# Reading a nanobody interface on acetyl-CoA carboxylase

The target is acetyl-CoA carboxylase from an unclassified Nocardioides, possibly a single domain of it: MSKQQEVRAELAGNVYKILVSVGDEVNKGDQLIVLESMKMEIPVIAPKAGTVTAVNTSADSVIAEGDVLVVMEVPTD

The starting binder is a nanobody (VHH): QVQLQESGGGLVQPGGSLRLSCAASGRTLSEYNASWFRQAPGKEREFVAVALARGGRTFYADSVQGRFTVSRDDAKNTVYLQMNSLKPEDTAVYYCAIKPPGLIGPEDFYWGQGTQVTVSS

Residues are numbered sequentially along each chain, without an antibody numbering scheme. All structures and binding outcomes here come from computation, and none has been measured.

The site centers on target residues L19 to V26, a stretch of loop and strand mixing hydrophobic and acidic side chains, with T51, T53 and E73 alongside. In the starting model, the binder's CDR3 lies along this stretch, framework F47 rests on target V22, and CDR2 reaches target G23, both threonines and E73.

## 1. I104Y

The CDR3 mutation I104Y underperforms the starting design in silico. Isoleucine packs against target V20, D24 and V26, whereas the tyrosine mutant cannot be placed reliably on the target. The ring may be too bulky here, though there are no dependable new contacts to confirm this.

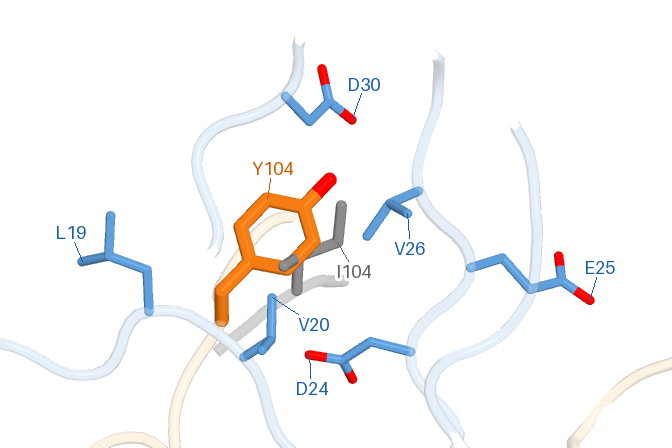
I104Y near target V20, D24 and V26, with the old side chain in gray, the new one in orange and target residues in blue. Throughout, dashed lines are the polar contacts of just the one model drawn; a bond that most other predictions lack is treated as absent in the text.

## 2. F59I

In CDR2, F59I is predicted to strengthen binding. Phenylalanine lies against target T51, T53 and E73, while isoleucine keeps T53 and trades the others for V22. A branched aliphatic side chain plausibly suits that valine better than a ring suits the more polar patch. This mutant becomes the best design so far.

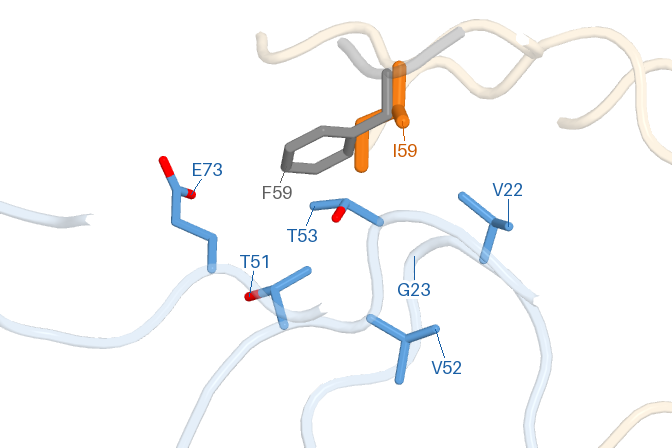
F59I beside target V22, T51, T53 and E73.

## 3. R57F

With R57F in CDR2, the modelled interface deteriorates relative to the best design so far. Arginine forms a salt bridge with target E73, and phenylalanine finds no lasting contact. Losing a charge pair with nothing in return is the likely cost. R57 stays.

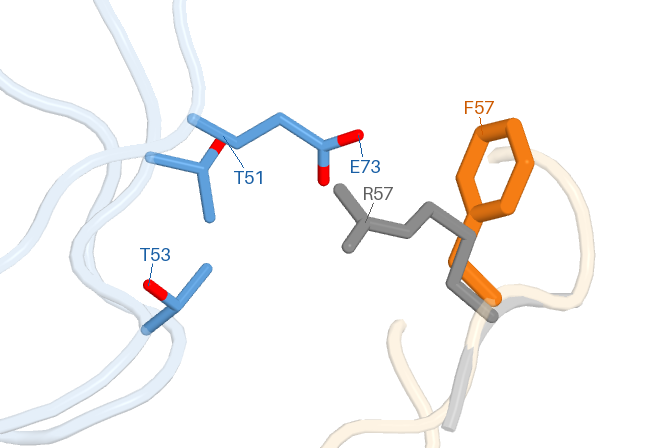
R57F near target T51, T53 and E73.

## 4. R57Y

R57Y leaves predicted binding about unchanged. Tyrosine gives up the salt bridge and only grazes target E73, but binder R54 now packs against target E25 and hydrogen-bonds to T51. These gains may offset the loss, suggesting that the bridge is useful but replaceable. The mutation is not carried forward.

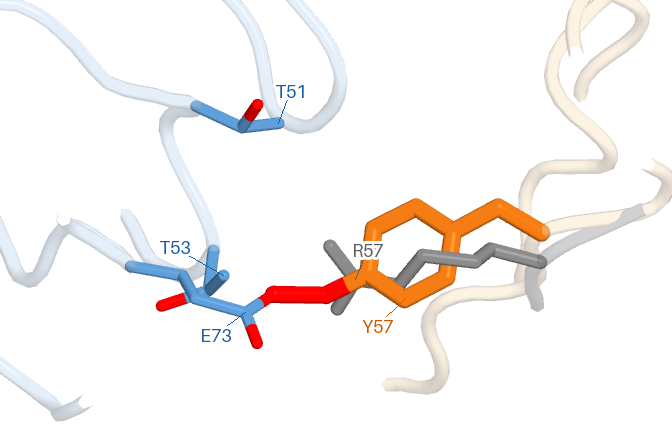
R57Y near target T51, T53 and E73.

## 5. F109D

The CDR3 mutation F109D is strongly disfavored by the calculation. Phenylalanine covers target S21, while the aspartate mutant has no trustworthy bound arrangement. Removing the ring and bringing negative charge to an acidic site could both contribute. F109 is retained.

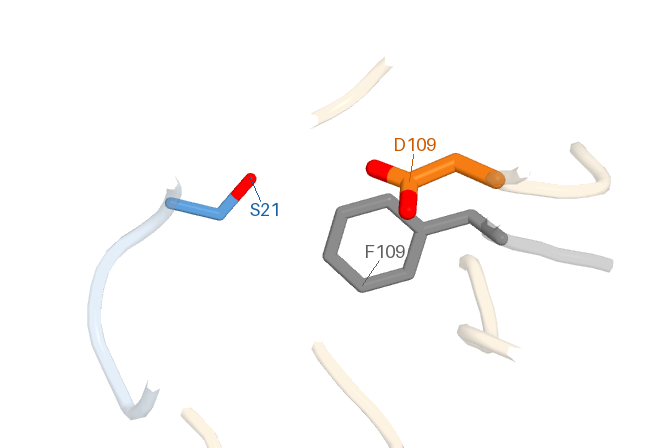
F109D next to target S21.

## 6. L52H

L52H, in CDR2, is predicted to weaken binding greatly. Leucine rests on target G23, where the lack of a side chain allows a close approach to the backbone. The mutant's placement is uncertain, so a poor fit for the rigid, polar imidazole is only an inference. Leucine stays.

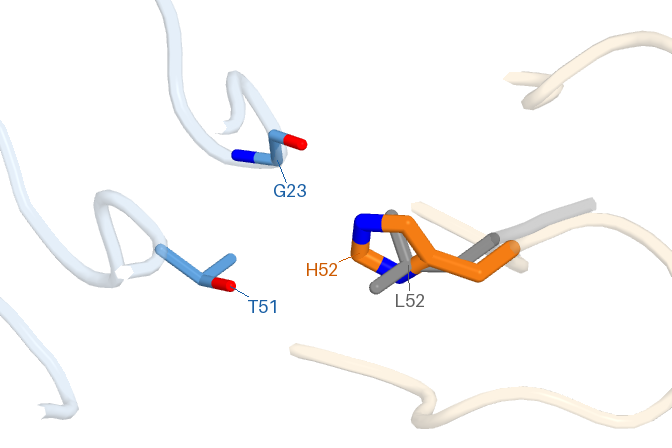
L52H near target G23 and T51, with the mutant overlaid on the earlier design's pose.

## 7. N33D

In CDR1, N33D underperforms by a wide margin in silico. Asparagine hydrogen-bonds to the backbone of target G23, and with aspartate the model settles on no convincing complex. Although similar in size, aspartate lacks the amide hydrogen-bond donor and adds negative charge near target D24, either of which could matter. N33 remains.

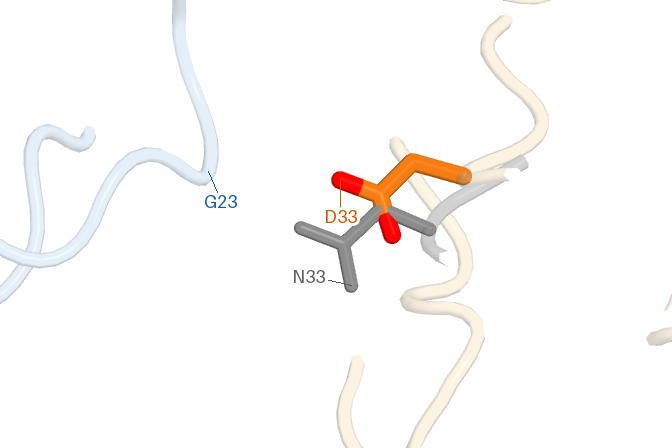
N33D next to target G23.

## 8. G102K

The modelled interface improves with G102K in CDR3. Glycine has no stable contact, whereas lysine forms a salt bridge with target E25. Neighboring binder P101 also gains packing and a backbone-to-backbone hydrogen bond with E25, although binder I104 loses target V20. Securing this glutamate by both side chain and backbone probably explains the gain. K102 joins I59 in the best design so far.

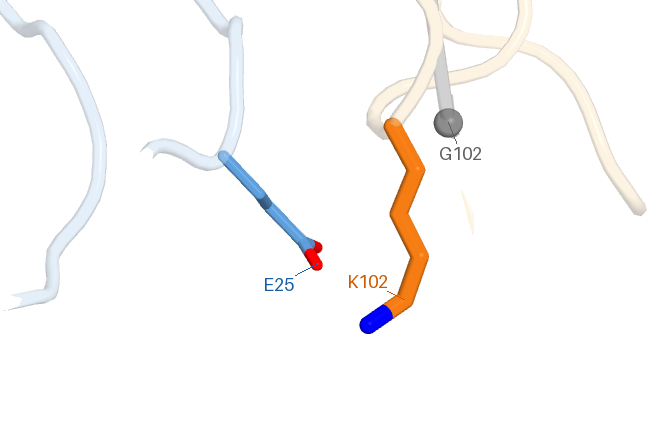
G102K beside target E25.

## 9. D108Y

D108Y, also in CDR3, outperforms the best design so far in silico. Neither side chain touches the target consistently, and binder P106 loses its packing on target L19, so the contacts do not explain the result. Removing a negative charge near an acidic surface, or altering the loop's shape, might help. Y108 is carried forward.

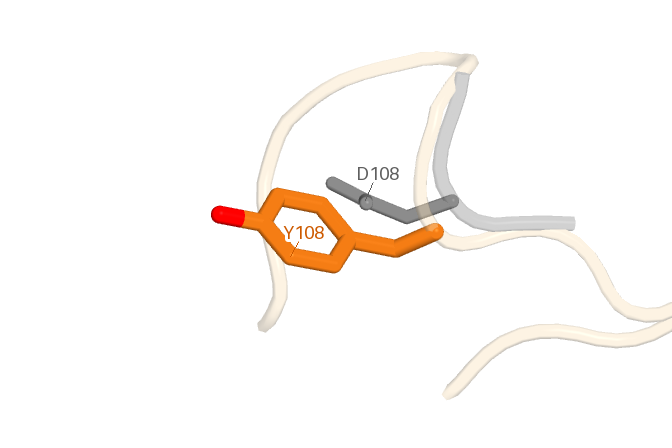
D108Y, with no target residue close enough to be drawn.

## 10. R54Y

The calculation favors R54Y in CDR2. Arginine has no persistent contact in the best design so far, and tyrosine merely brushes target E25. More changes elsewhere: binder V50, L52 and I104 gain packing on target V22, G23 and L19, respectively. Meanwhile, I104 leaves target V26, and binder G105 loses its backbone hydrogen bond to target D24. The benefit may come from this resettling of the loops. Y54 is kept.

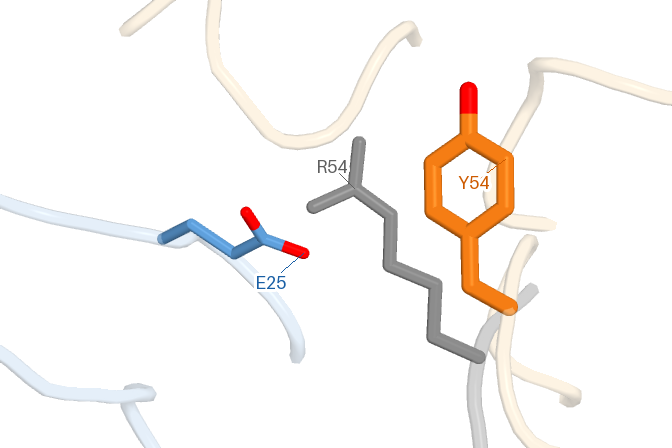
R54Y near target E25.

## 11. P101K

P101K in CDR3 is predicted to weaken binding sharply. Proline packs on target E25 and shares a backbone hydrogen bond with it, while lysine holds no steady contact. Binder N33, K102 and I104 also lose contacts with target G23, E25 and L19, respectively. New hydrogen bonds from binder R57 to target T51 and binder K99 to target S21 do not compensate. Proline's rigidity probably shapes the loop in a way that added positive charge cannot replace. P101 stays.

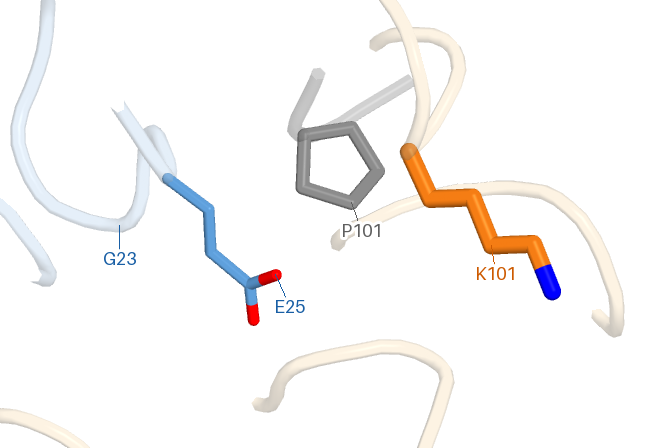
P101K near target G23 and E25.

## 12. V50T

The CDR2 mutation V50T underperforms in silico. Valine packs against target V22, which threonine scarcely reaches. Binder L52 loses target G23, and binder I104 and G105 shift from target L19 toward V26 and D24. Since threonine is close to valine in shape, swapping a methyl for a hydroxyl at a hydrophobic contact is the likely problem. V50 is retained.

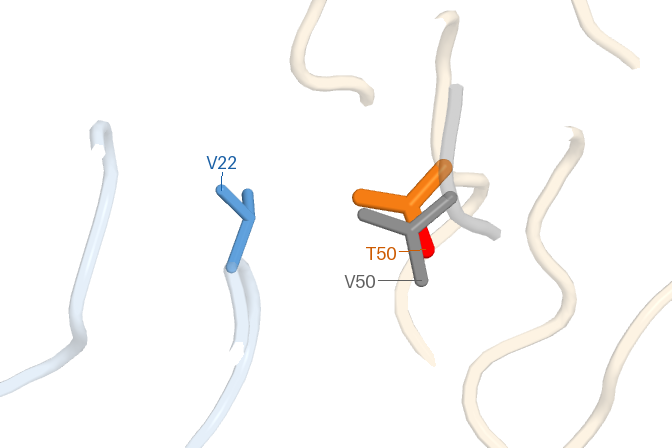
V50T next to target V22.

## 13. I104R

With I104R, the modelled interface deteriorates severely. Isoleucine packs on target L19, V20 and D24. Arginine gives up L19 but reaches V26, hydrogen-bonds to the E25 backbone and forms a salt bridge with D30. However, binder V50, L52 and P106 lose their packing on target V22, G23 and L19. Together with I104Y, this suggests that a larger side chain here unseats the binder, even when its own contacts look attractive. I104 remains.

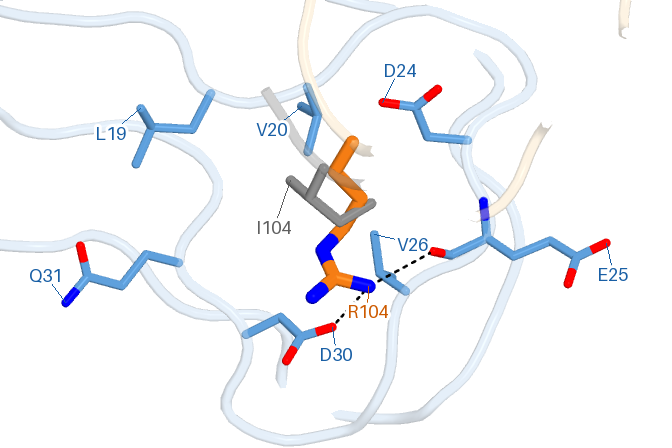
I104R among target L19, V20, D24, E25, V26 and D30.

## 14. K99H

K99H in CDR3 is heavily disfavored by the calculation. Lysine's salt bridge with target D24 becomes a hydrogen bond, and binder P106 loses target L19. Histidine is shorter and mostly uncharged at neutral pH, so it probably complements the aspartate poorly. Lysine stays.

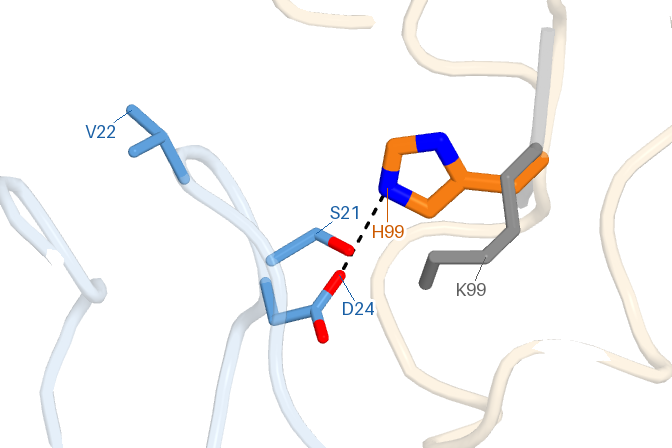
K99H near target S21, V22 and D24.

## 15. K99R

K99R is predicted to weaken binding. Arginine preserves the salt bridge with target D24 and adds packing on S21, but binder I104 loses its own contact with D24. Charge alone therefore seems insufficient, and the broad guanidinium group may crowd a space that suits lysine. K99 is retained.

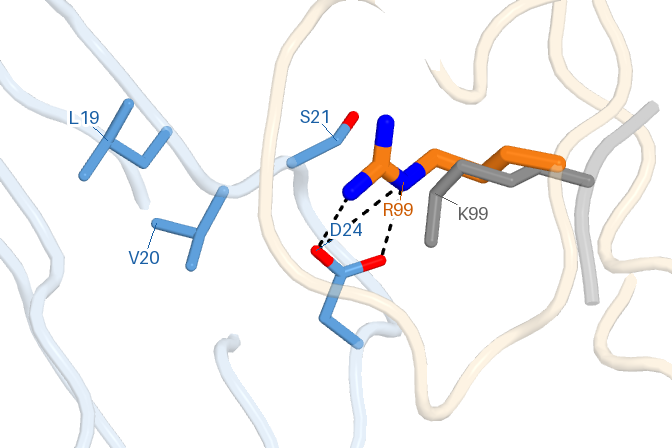
K99R near target L19, V20, S21 and D24.

## 16. F109L

The F109L mutant underperforms the best design so far in silico. Leucine fails to maintain phenylalanine's contact with target S21, which hydrogen-bonds to binder K99 instead. Binder I104 moves from target L19 to E25 and V26, while binder V50 and K102 lose their packing. Read with F109D, this suggests that the ring's size and flat face matter beyond simple hydrophobicity. F109 stays.

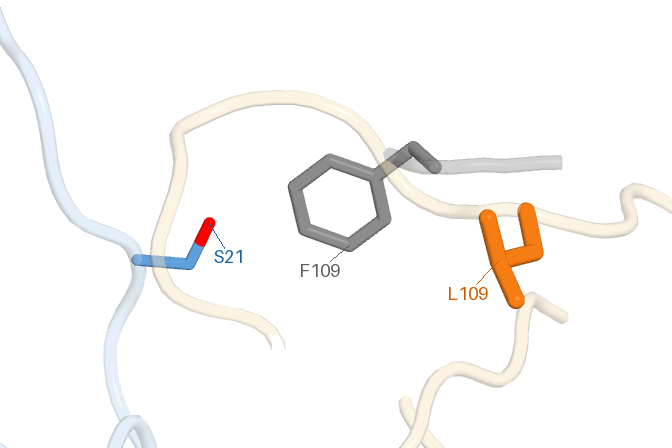
F109L next to target S21.

## 17. N33L

The modelled interface deteriorates markedly with N33L. Leucine packs on target G23 but cannot reproduce asparagine's hydrogen bond to its backbone. Binder P101 and K102 also lose their hold on target E25, while binder K99 and G105 gain hydrogen bonds to target S21 and D24. A small polar residue here may help keep CDR3 aligned. N33 remains.

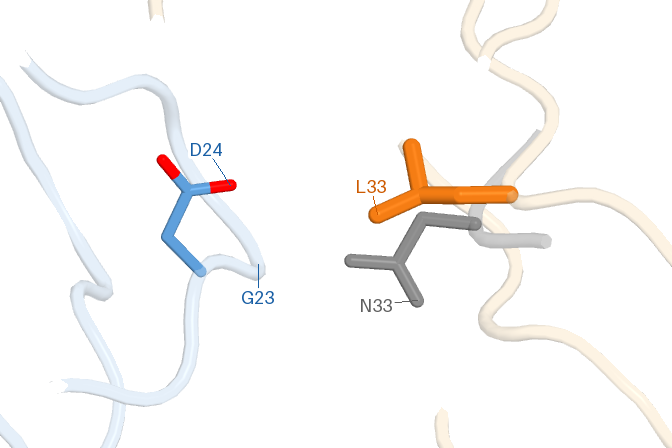
N33L beside target G23 and D24.

## 18. N33Y

N33Y is predicted to weaken binding substantially. Tyrosine keeps a hydrogen bond to the target G23 backbone and adds packing there, yet binder P101 and K102 again lose target E25. Gains at target S21, D24 and V20 do not make up for this. Across the three substitutions, position 33 appears to need compact size, neutrality and hydrogen bonding together. Asparagine is retained.

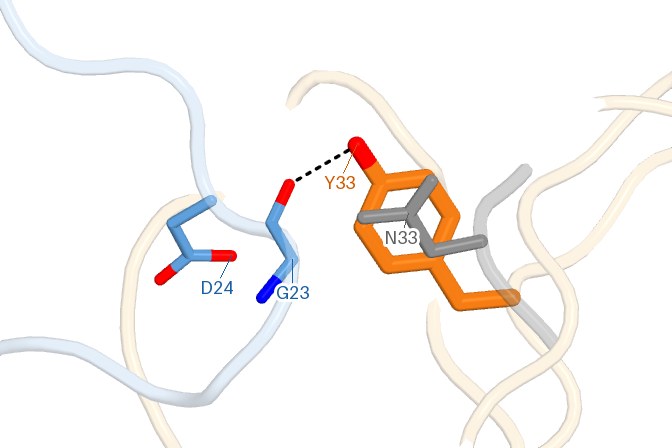
N33Y beside target G23 and D24.

## The resulting design

The best design overall carries R54Y, F59I, G102K and D108Y: QVQLQESGGGLVQPGGSLRLSCAASGRTLSEYNASWFRQAPGKEREFVAVALAYGGRTIYADSVQGRFTVSRDDAKNTVYLQMNSLKPEDTAVYYCAIKPPKLIGPEYFYWGQGTQVTVSS

It far outperforms the starting design in silico, and its interface is predicted with confidence. In this model, binder K102 packs against target E25 without the salt bridge seen earlier, and framework E44 hydrogen-bonds to target S58.

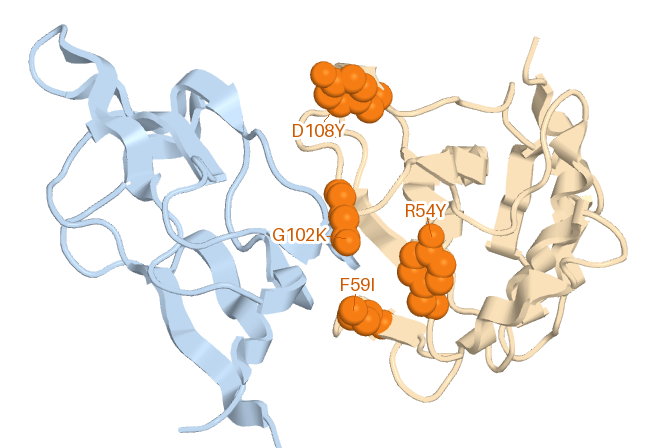
The final complex, with the target in pale blue, the binder in pale orange and side chains that differ from the start as orange spheres.

## What this target wants from a binder

The predictions favor close hydrophobic packing around target V22 and G23, supplied by binder F47, V50, L52 and I59, with the small neutral amide of N33 bonding to the G23 backbone. In CDR3, they favor a compact aliphatic I104 against target L19 and V20, supported by G105 and P106 at L19, and an aromatic F109 over target S21.

The acidic residues are best met at specific positions: binder K99 for target D24, rigid P101 followed by K102 for target E25, and R57 for target E73, although tyrosine at 57 fares about equally. Tyrosines at binder positions 54 and 108 are also favored, despite little or no direct contact.

The calculations argue against extra bulk at binder positions 33 and 104, aspartate at 33 or 109, polar replacements at 50 and 52, and exchanging K99 or P101 for the alternatives tried. A new contact is predicted to be a poor trade when it costs the packing around target L19, V22 and G23 or the hold on E25.